# Minibinder mutants against a Thalassotalea glycosyl transferase family 28 protein

The target is the glycosyl transferase family 28 C-terminal domain-containing protein from Thalassotalea.

Target sequence: MNIFVTLGTTPFPELLAEVNKLQNQTADNFVIQSVSGDLTRFNESFSYTNDIQYWYQWADIIITHAGAGSTYNLLELNKKLVLVPNTFRKDKHQLELAKYIESKNYAVVCYQLIKLQQCITKVKDYSIKKYQKVQFSGIEDIKALFQI

Starting binder: MNFPKVMGRFLLLAERLVELSAKDGNVSEEIKGHIRKFLADVSKSYEKAKASTDEFDEELAELVEYSSSQAYFLLMELGFSGEDINRILEKILQ

Predicted starting complex, target first:
Amino acid sequence: MNIFVTLGTTPFPELLAEVNKLQNQTADNFVIQSVSGDLTRFNESFSYTNDIQYWYQWADIIITHAGAGSTYNLLELNKKLVLVPNTFRKDKHQLELAKYIESKNYAVVCYQLIKLQQCITKVKDYSIKKYQKVQFSGIEDIKALFQI
Amino acid sequence: MNFPKVMGRFLLLAERLVELSAKDGNVSEEIKGHIRKFLADVSKSYEKAKASTDEFDEELAELVEYSSSQAYFLLMELGFSGEDINRILEKILQ
């Protein structure tokens, strides 16, 4: 399977270390996007691309941290998503977001890095709920409020 | 960062969301609950920030990060595009 790991600009060396182990132990094709960390050990990696949509389409499974911006952009793709909340930082918001997304059945959440392979296997067979936006009538009012 | 102004803009967003969602039949009680929690949290953070002159206060910076994440989550639940959310947050964080 094609697995895209995308971390944006957020450092997450603990996740990169686990992904490196898995690429050496499995037949899955890993591609890693990260601005930070040592990427030289991965078969395919990059810091930046002009065509992130290509990699979203290439991927059967997307793995990312549970930052709010990146998570919701990926949920709109309705692809098989594994969230890995970064608990090695003091930012508790990733864990809270990940728990909420899991409760809605939008993604599989990996709470312990040693279990990352199990989470990948789970998301392959898991029937995730399609993320659906609410039809909020106030969208244009809020946009006007901030002049966007 | 000018914490009183930034938190004031989060408060403005929260207050307007409460007002607009109250009359919207497409917004569930669960989501209305999230909006009310956002208002309560931001109001508390604003009270901490309103008299601050320390633009490098780490506690206030953490409150801004928390409010930004909470706002992002809530606006996505309400159906805003990621692009519009980024623009809104950019305006708030100026």

All structures and binding outcomes here are predicted, not measured.

## The binder's periphery and the target's Phe136 region

With A51K, predicted association with the target is about level with that of the parent, the best design so far and here the starting binder. Neither alanine nor lysine at this helix 2 position makes a steady target contact, and the mutation is not kept.

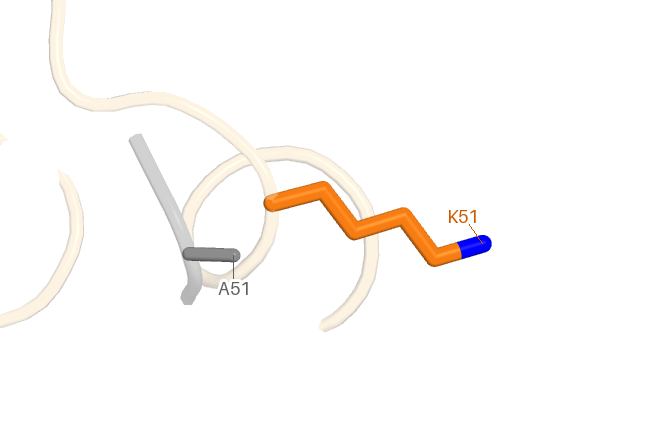
A51K, with the old side chain gray and the new one orange; target residues, blue in close-ups, are too distant to appear. Only one of the repeated predictions is pictured each time, with dashes for its possible hydrogen bonds; the text follows the consensus of the predictions, so the two can differ.

The L20N+R87L mutant is predicted to bind about as well as the parent, which stays. In binder helix 1, Asn20 gives up leucine's packing against target Ile142 but hydrogen-bonds to target Asp141, which also gains a salt bridge from binder Arg16. These polar contacts may offset the lost packing. In helix 4, Leu87 meets target Ile148 as arginine does.

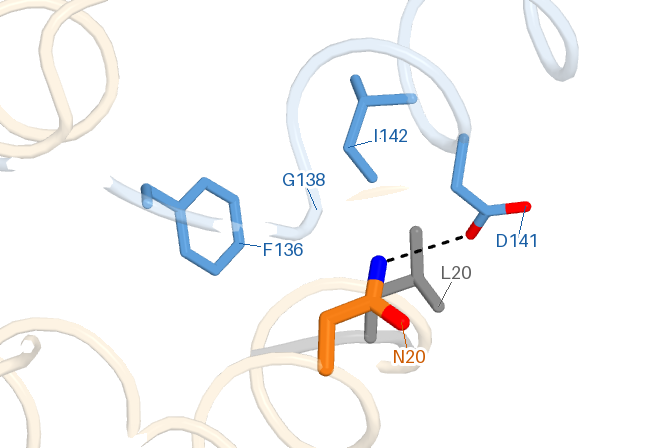
L20N beside target Phe136, Gly138, Asp141 and Ile142.

Modelled binding stays level with R9K+S81A, so neither is kept. Either basic side chain at helix 1 position 9 only grazes target Phe146, and the binder's loop residue Ala81 merely brushes target Lys133.

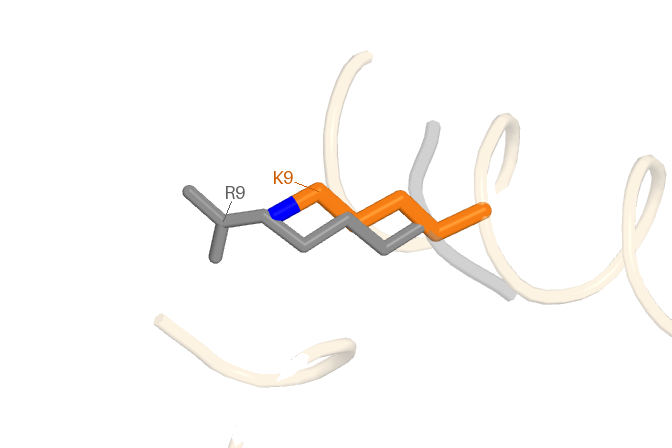
R9K, with no target residue near enough to draw.

With D24M+I92V, the binder is expected to hold the target less tightly. Binder loop residue Asp24 hydrogen-bonds to target Ser137 and rests against target Phe136, whereas methionine only packs against Ser137. The shorter Val92 in helix 4 still reaches target Phe146. The lost hydrogen bonds are a plausible cost, but either mutation could contribute.

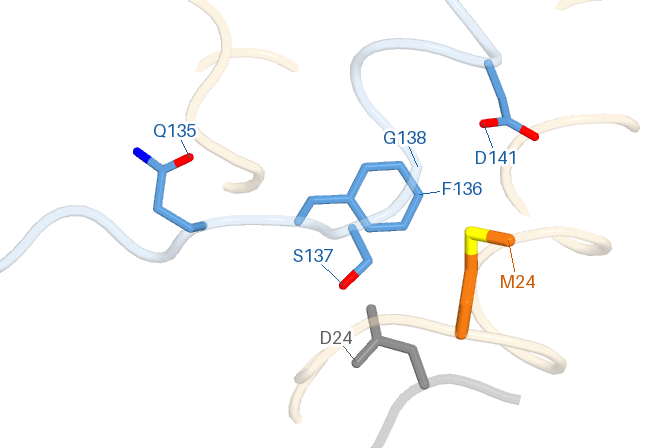
D24M with target Gln135, Phe136, Ser137, Gly138 and Asp141.

## The central helices and the target's C-terminal patch

The predicted change in binding for D41N is a large increase, and this mutant becomes the parent. The mutation removes a negative charge from helix 2, at a position with no steady target contact before or after. Elsewhere, binder Tyr66 and Glu77 gain hydrogen bonds to target Glu96 and Tyr72, respectively, and binder Glu30 settles against target Tyr100, while packing on target Gln135 and Gly138 is lost. The benefit appears to be indirect.

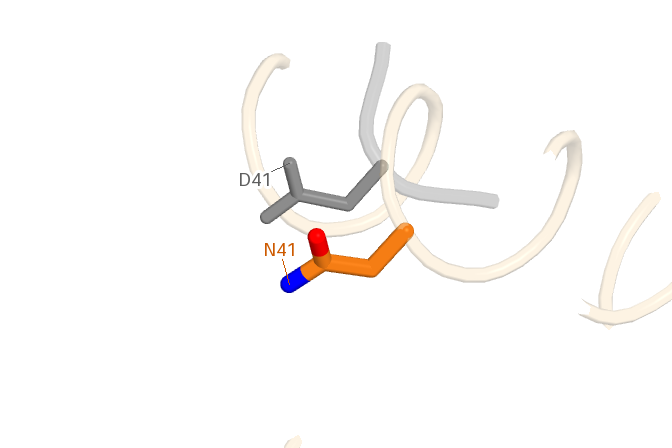
D41N, with no target residue in drawing range.

For the binder carrying Y66R+R87K, computed association is strongly disfavored relative to the parent. In helix 3, Tyr66 lies against target His93 and hydrogen-bonds to target Glu96. Arginine finds no steady partner, although its charge could complement that glutamate. Binder Lys87 keeps the contact with target Ile148, making the lost tyrosine the likelier cause.

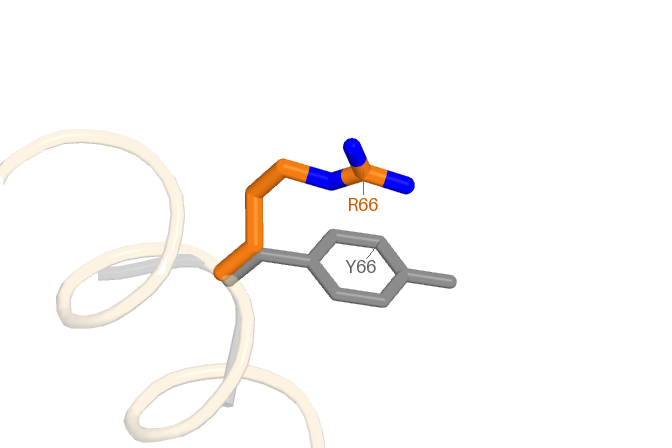
Y66R, with no target residue close enough to show.

The M76E+F80L mutant is a far weaker binder in the prediction. Helix 3 position 76 still touches target Tyr72 but loses target Glu76, possibly through repulsion between like charges. Binder loop residue Phe80 nestles against target Phe136, Ile139 and Ile142; leucine retains only Ile139 and loses the backbone hydrogen bond to target Lys133. Binder Glu77 also lets go of target Tyr72. The two mutations' effects cannot be separated.

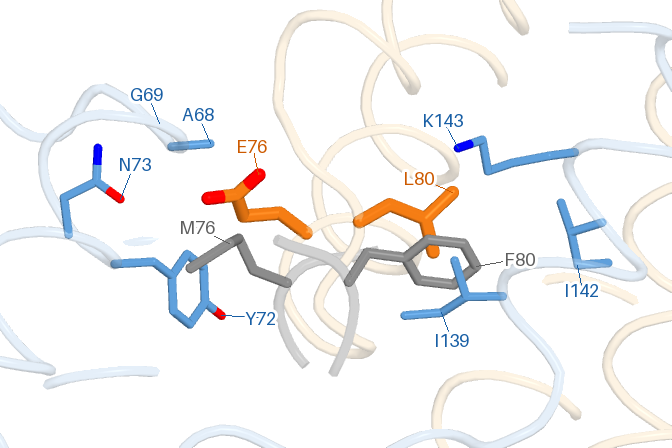
M76E+F80L with target residues including Tyr72, Ile139 and Ile142.

Predicted binding drops sharply with L13F+I92V. Phe13 in helix 1 meets target Ile142 and Phe146 as leucine does, and binder Val92 stays on Phe146. The contacts do not explain the drop.

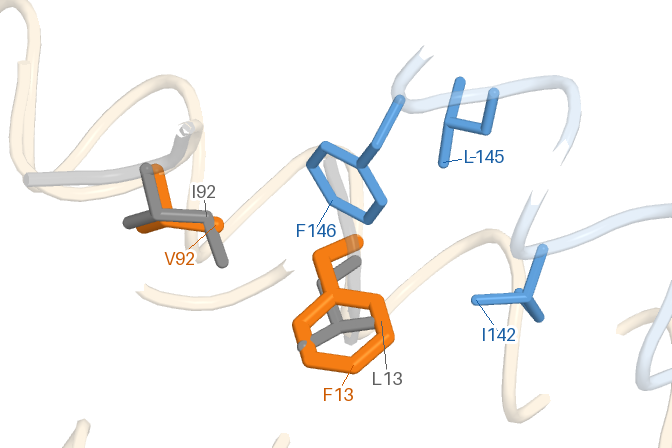
L13F+I92V against target Ile142, Leu145 and Phe146.

With E62V+E77K, the binder is expected to bind much less tightly. Both mutations remove acids from helix 3. Val62 cannot form the salt bridge to target Lys90, and Lys77 still touches target Tyr100 but loses the hydrogen bonds to it and to target Tyr72. Binder Tyr66 also disengages from target His93 and Glu96, and new packing elsewhere apparently fails to compensate.

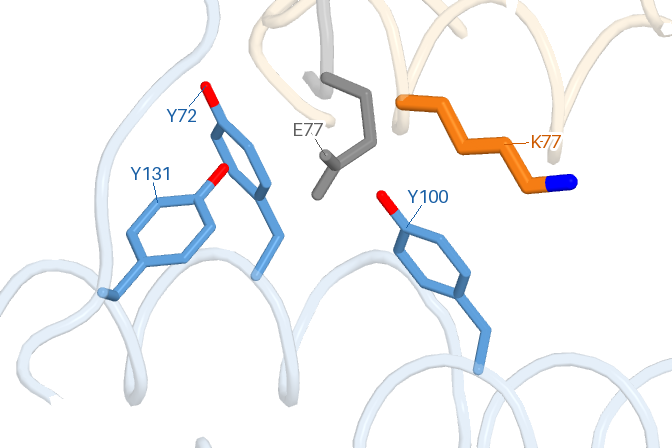
E77K among target Tyr72, Tyr100 and Tyr131.

For F73V+I92W, the computed result is a large decrease in binding. Phe73 in helix 3 spans target Tyr72, His93, Leu97 and Tyr100, while the smaller valine reaches only Tyr100, and binder Glu77 loses target Tyr72. Binder Trp92 remains on target Phe146. Losing the Phe73 ring is a plausible cause, though tryptophan's bulk may matter too.

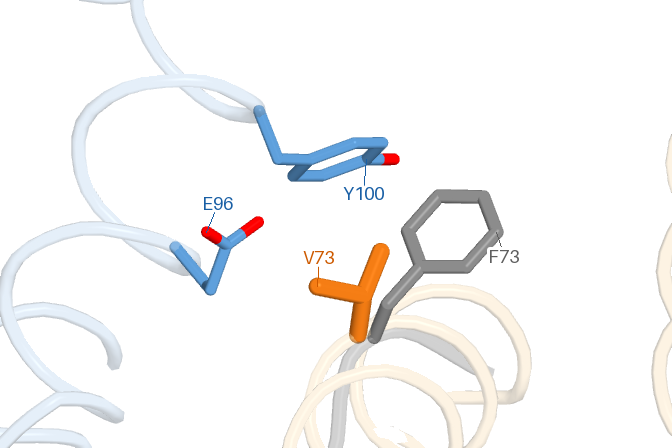
F73V with target Glu96 and Tyr100.

## Helix 3 and the surroundings of target Tyr100

For the binder carrying A61N+L63D, predicted association is favored over the parent, and both mutations are carried forward. These helix 3 positions become more polar, but neither has a steady target contact before or after, so the contacts leave the gain unexplained.

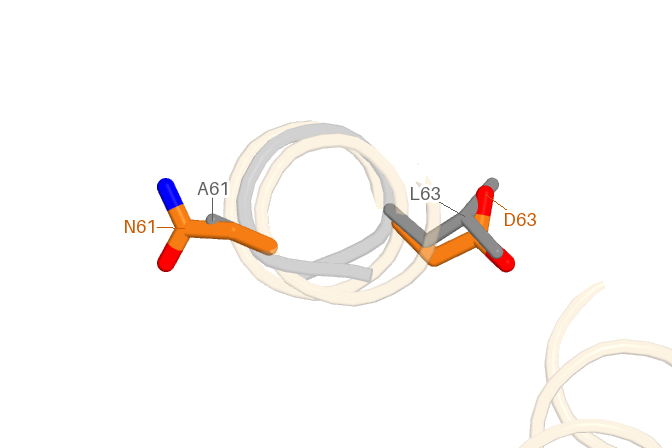
A61N+L63D, with no target residue near enough to appear.

The I31W+M76F mutant is modelled as a much weaker binder. Ile31 in helix 2 sits against target Tyr100, which tryptophan hardly reaches. Binder Phe76 adds packing on target Tyr131 and Lys133 but loses the backbone hydrogen bond to Tyr131. The salt bridge from binder Lys37 to target Glu96 also goes. The larger rings may disturb the overall fit.

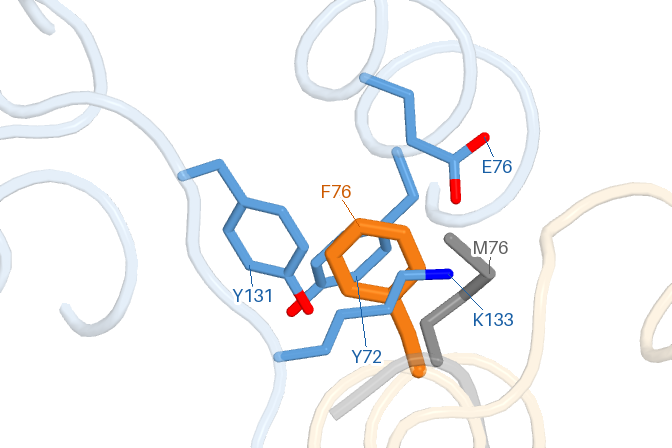
M76F with target Tyr72, Glu76, Tyr131 and Lys133.

Predicted binding rises with H34Y+I85V, and this mutant becomes the parent. In helix 2, His34 only skims target Tyr100, whereas tyrosine packs against it. Helix 4 position 85 has no steady target contact either way. The new aromatic contact is the more evident explanation, although neither mutation is tested alone.

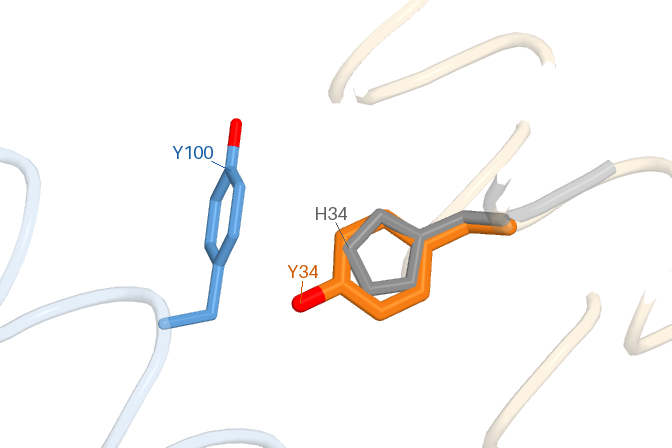
H34Y next to target Tyr100.

With E30D+Q70G, the binder is expected to bind less tightly. The shorter Asp30 in helix 2 keeps the salt bridge to target Lys104 but no longer rests on target Tyr100. Binder position 70 only grazes target His93 in either form, though glycine may destabilize helix 3.

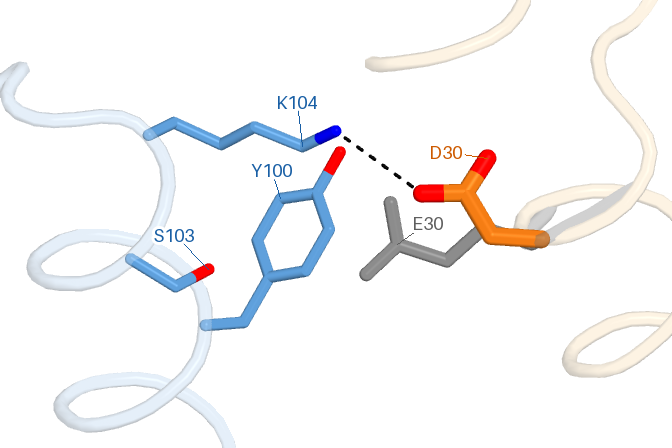
E30D with target Tyr100, Ser103 and Lys104.

The predicted effect of E30D+F73V is a large decrease in binding. Binder Asp30 keeps target Lys104, and binder Val73 keeps target Tyr72 and Leu97, but both lose target Tyr100, as do binder Ile31 and Tyr34. This suggests that the packing around Tyr100 works as a cluster.

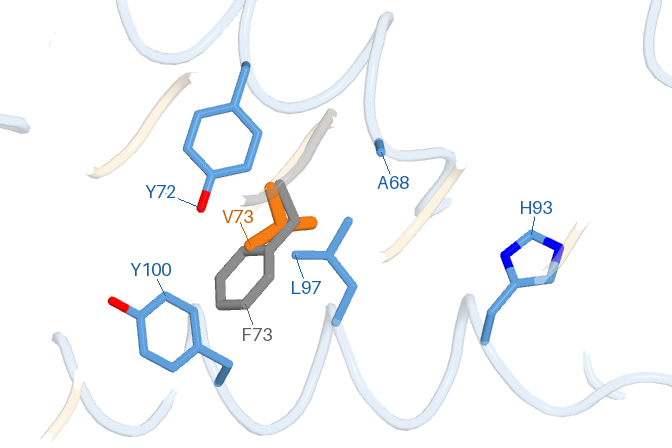
F73V with target Ala68, Tyr72, His93, Leu97 and Tyr100.

## The patch around target Phe146

For the binder carrying L13F+R87K, computed association is on par with the parent, which is retained. Binder Phe13 keeps target Ile142 and Phe146, and binder Lys87 keeps target Ile148, while binder Asp84 loses packing on target Lys143. Although the parent differs, this tolerance points toward I92V and Y66R as the costly partners in the earlier pairs.

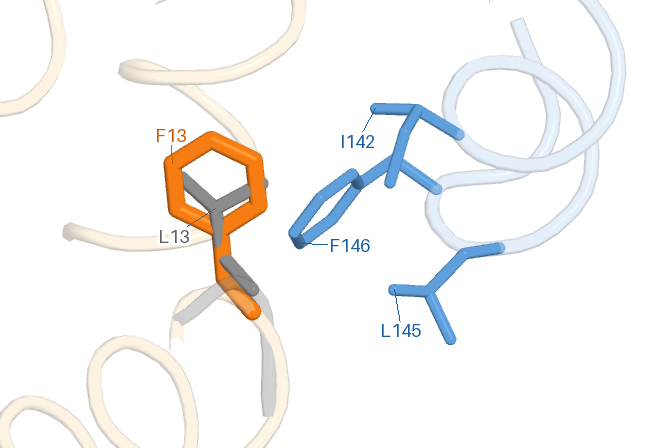
L13F against target Ile142, Leu145 and Phe146.

## The whole interface

The best design carries H34Y+D41N+A61N+L63D+I85V and is predicted to bind far better than the starting binder, with a confidently modelled interface.

Final binder: MNFPKVMGRFLLLAERLVELSAKDGNVSEEIKGYIRKFLANVSKSYEKAKASTDEFDEELNEDVEYSSSQAYFLLMELGFSGEDVNRILEKILQ

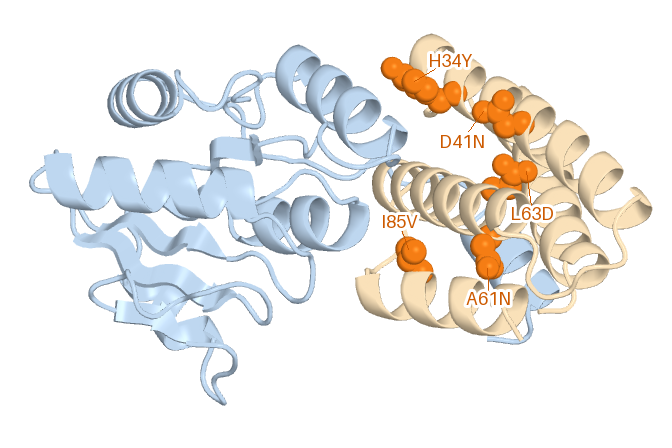
The final complex, with the target pale blue, the binder pale orange and the mutated side chains as orange spheres.

Around target Tyr72, Leu97 and Tyr100, the predictions favor aromatic binder residues at 73 and probably 34, supported by Ile31 and Met76. They also favor matched polar partners: binder Glu77 for target Tyr72 and Tyr100, binder Tyr66 for target Glu96, and binder Glu30 and Glu62 for target Lys104 and Lys90, respectively.

Along the target's hydrophobic stretch from Phe136 to Phe146, they favor keeping binder Phe80 and Ile92, with binder Asp24 hydrogen-bonding to target Ser137. Away from direct contact, they prefer asparagine to aspartate at binder position 41, and the polar pair Asn61 and Asp63.

Most of this evidence comes from paired mutations. With that caveat, the predictions argue against shrinking binder positions 30, 73, 80 or 92, placing bulky rings at 31 and 76, or introducing an acid at 76 or a positive charge at 66 or 77.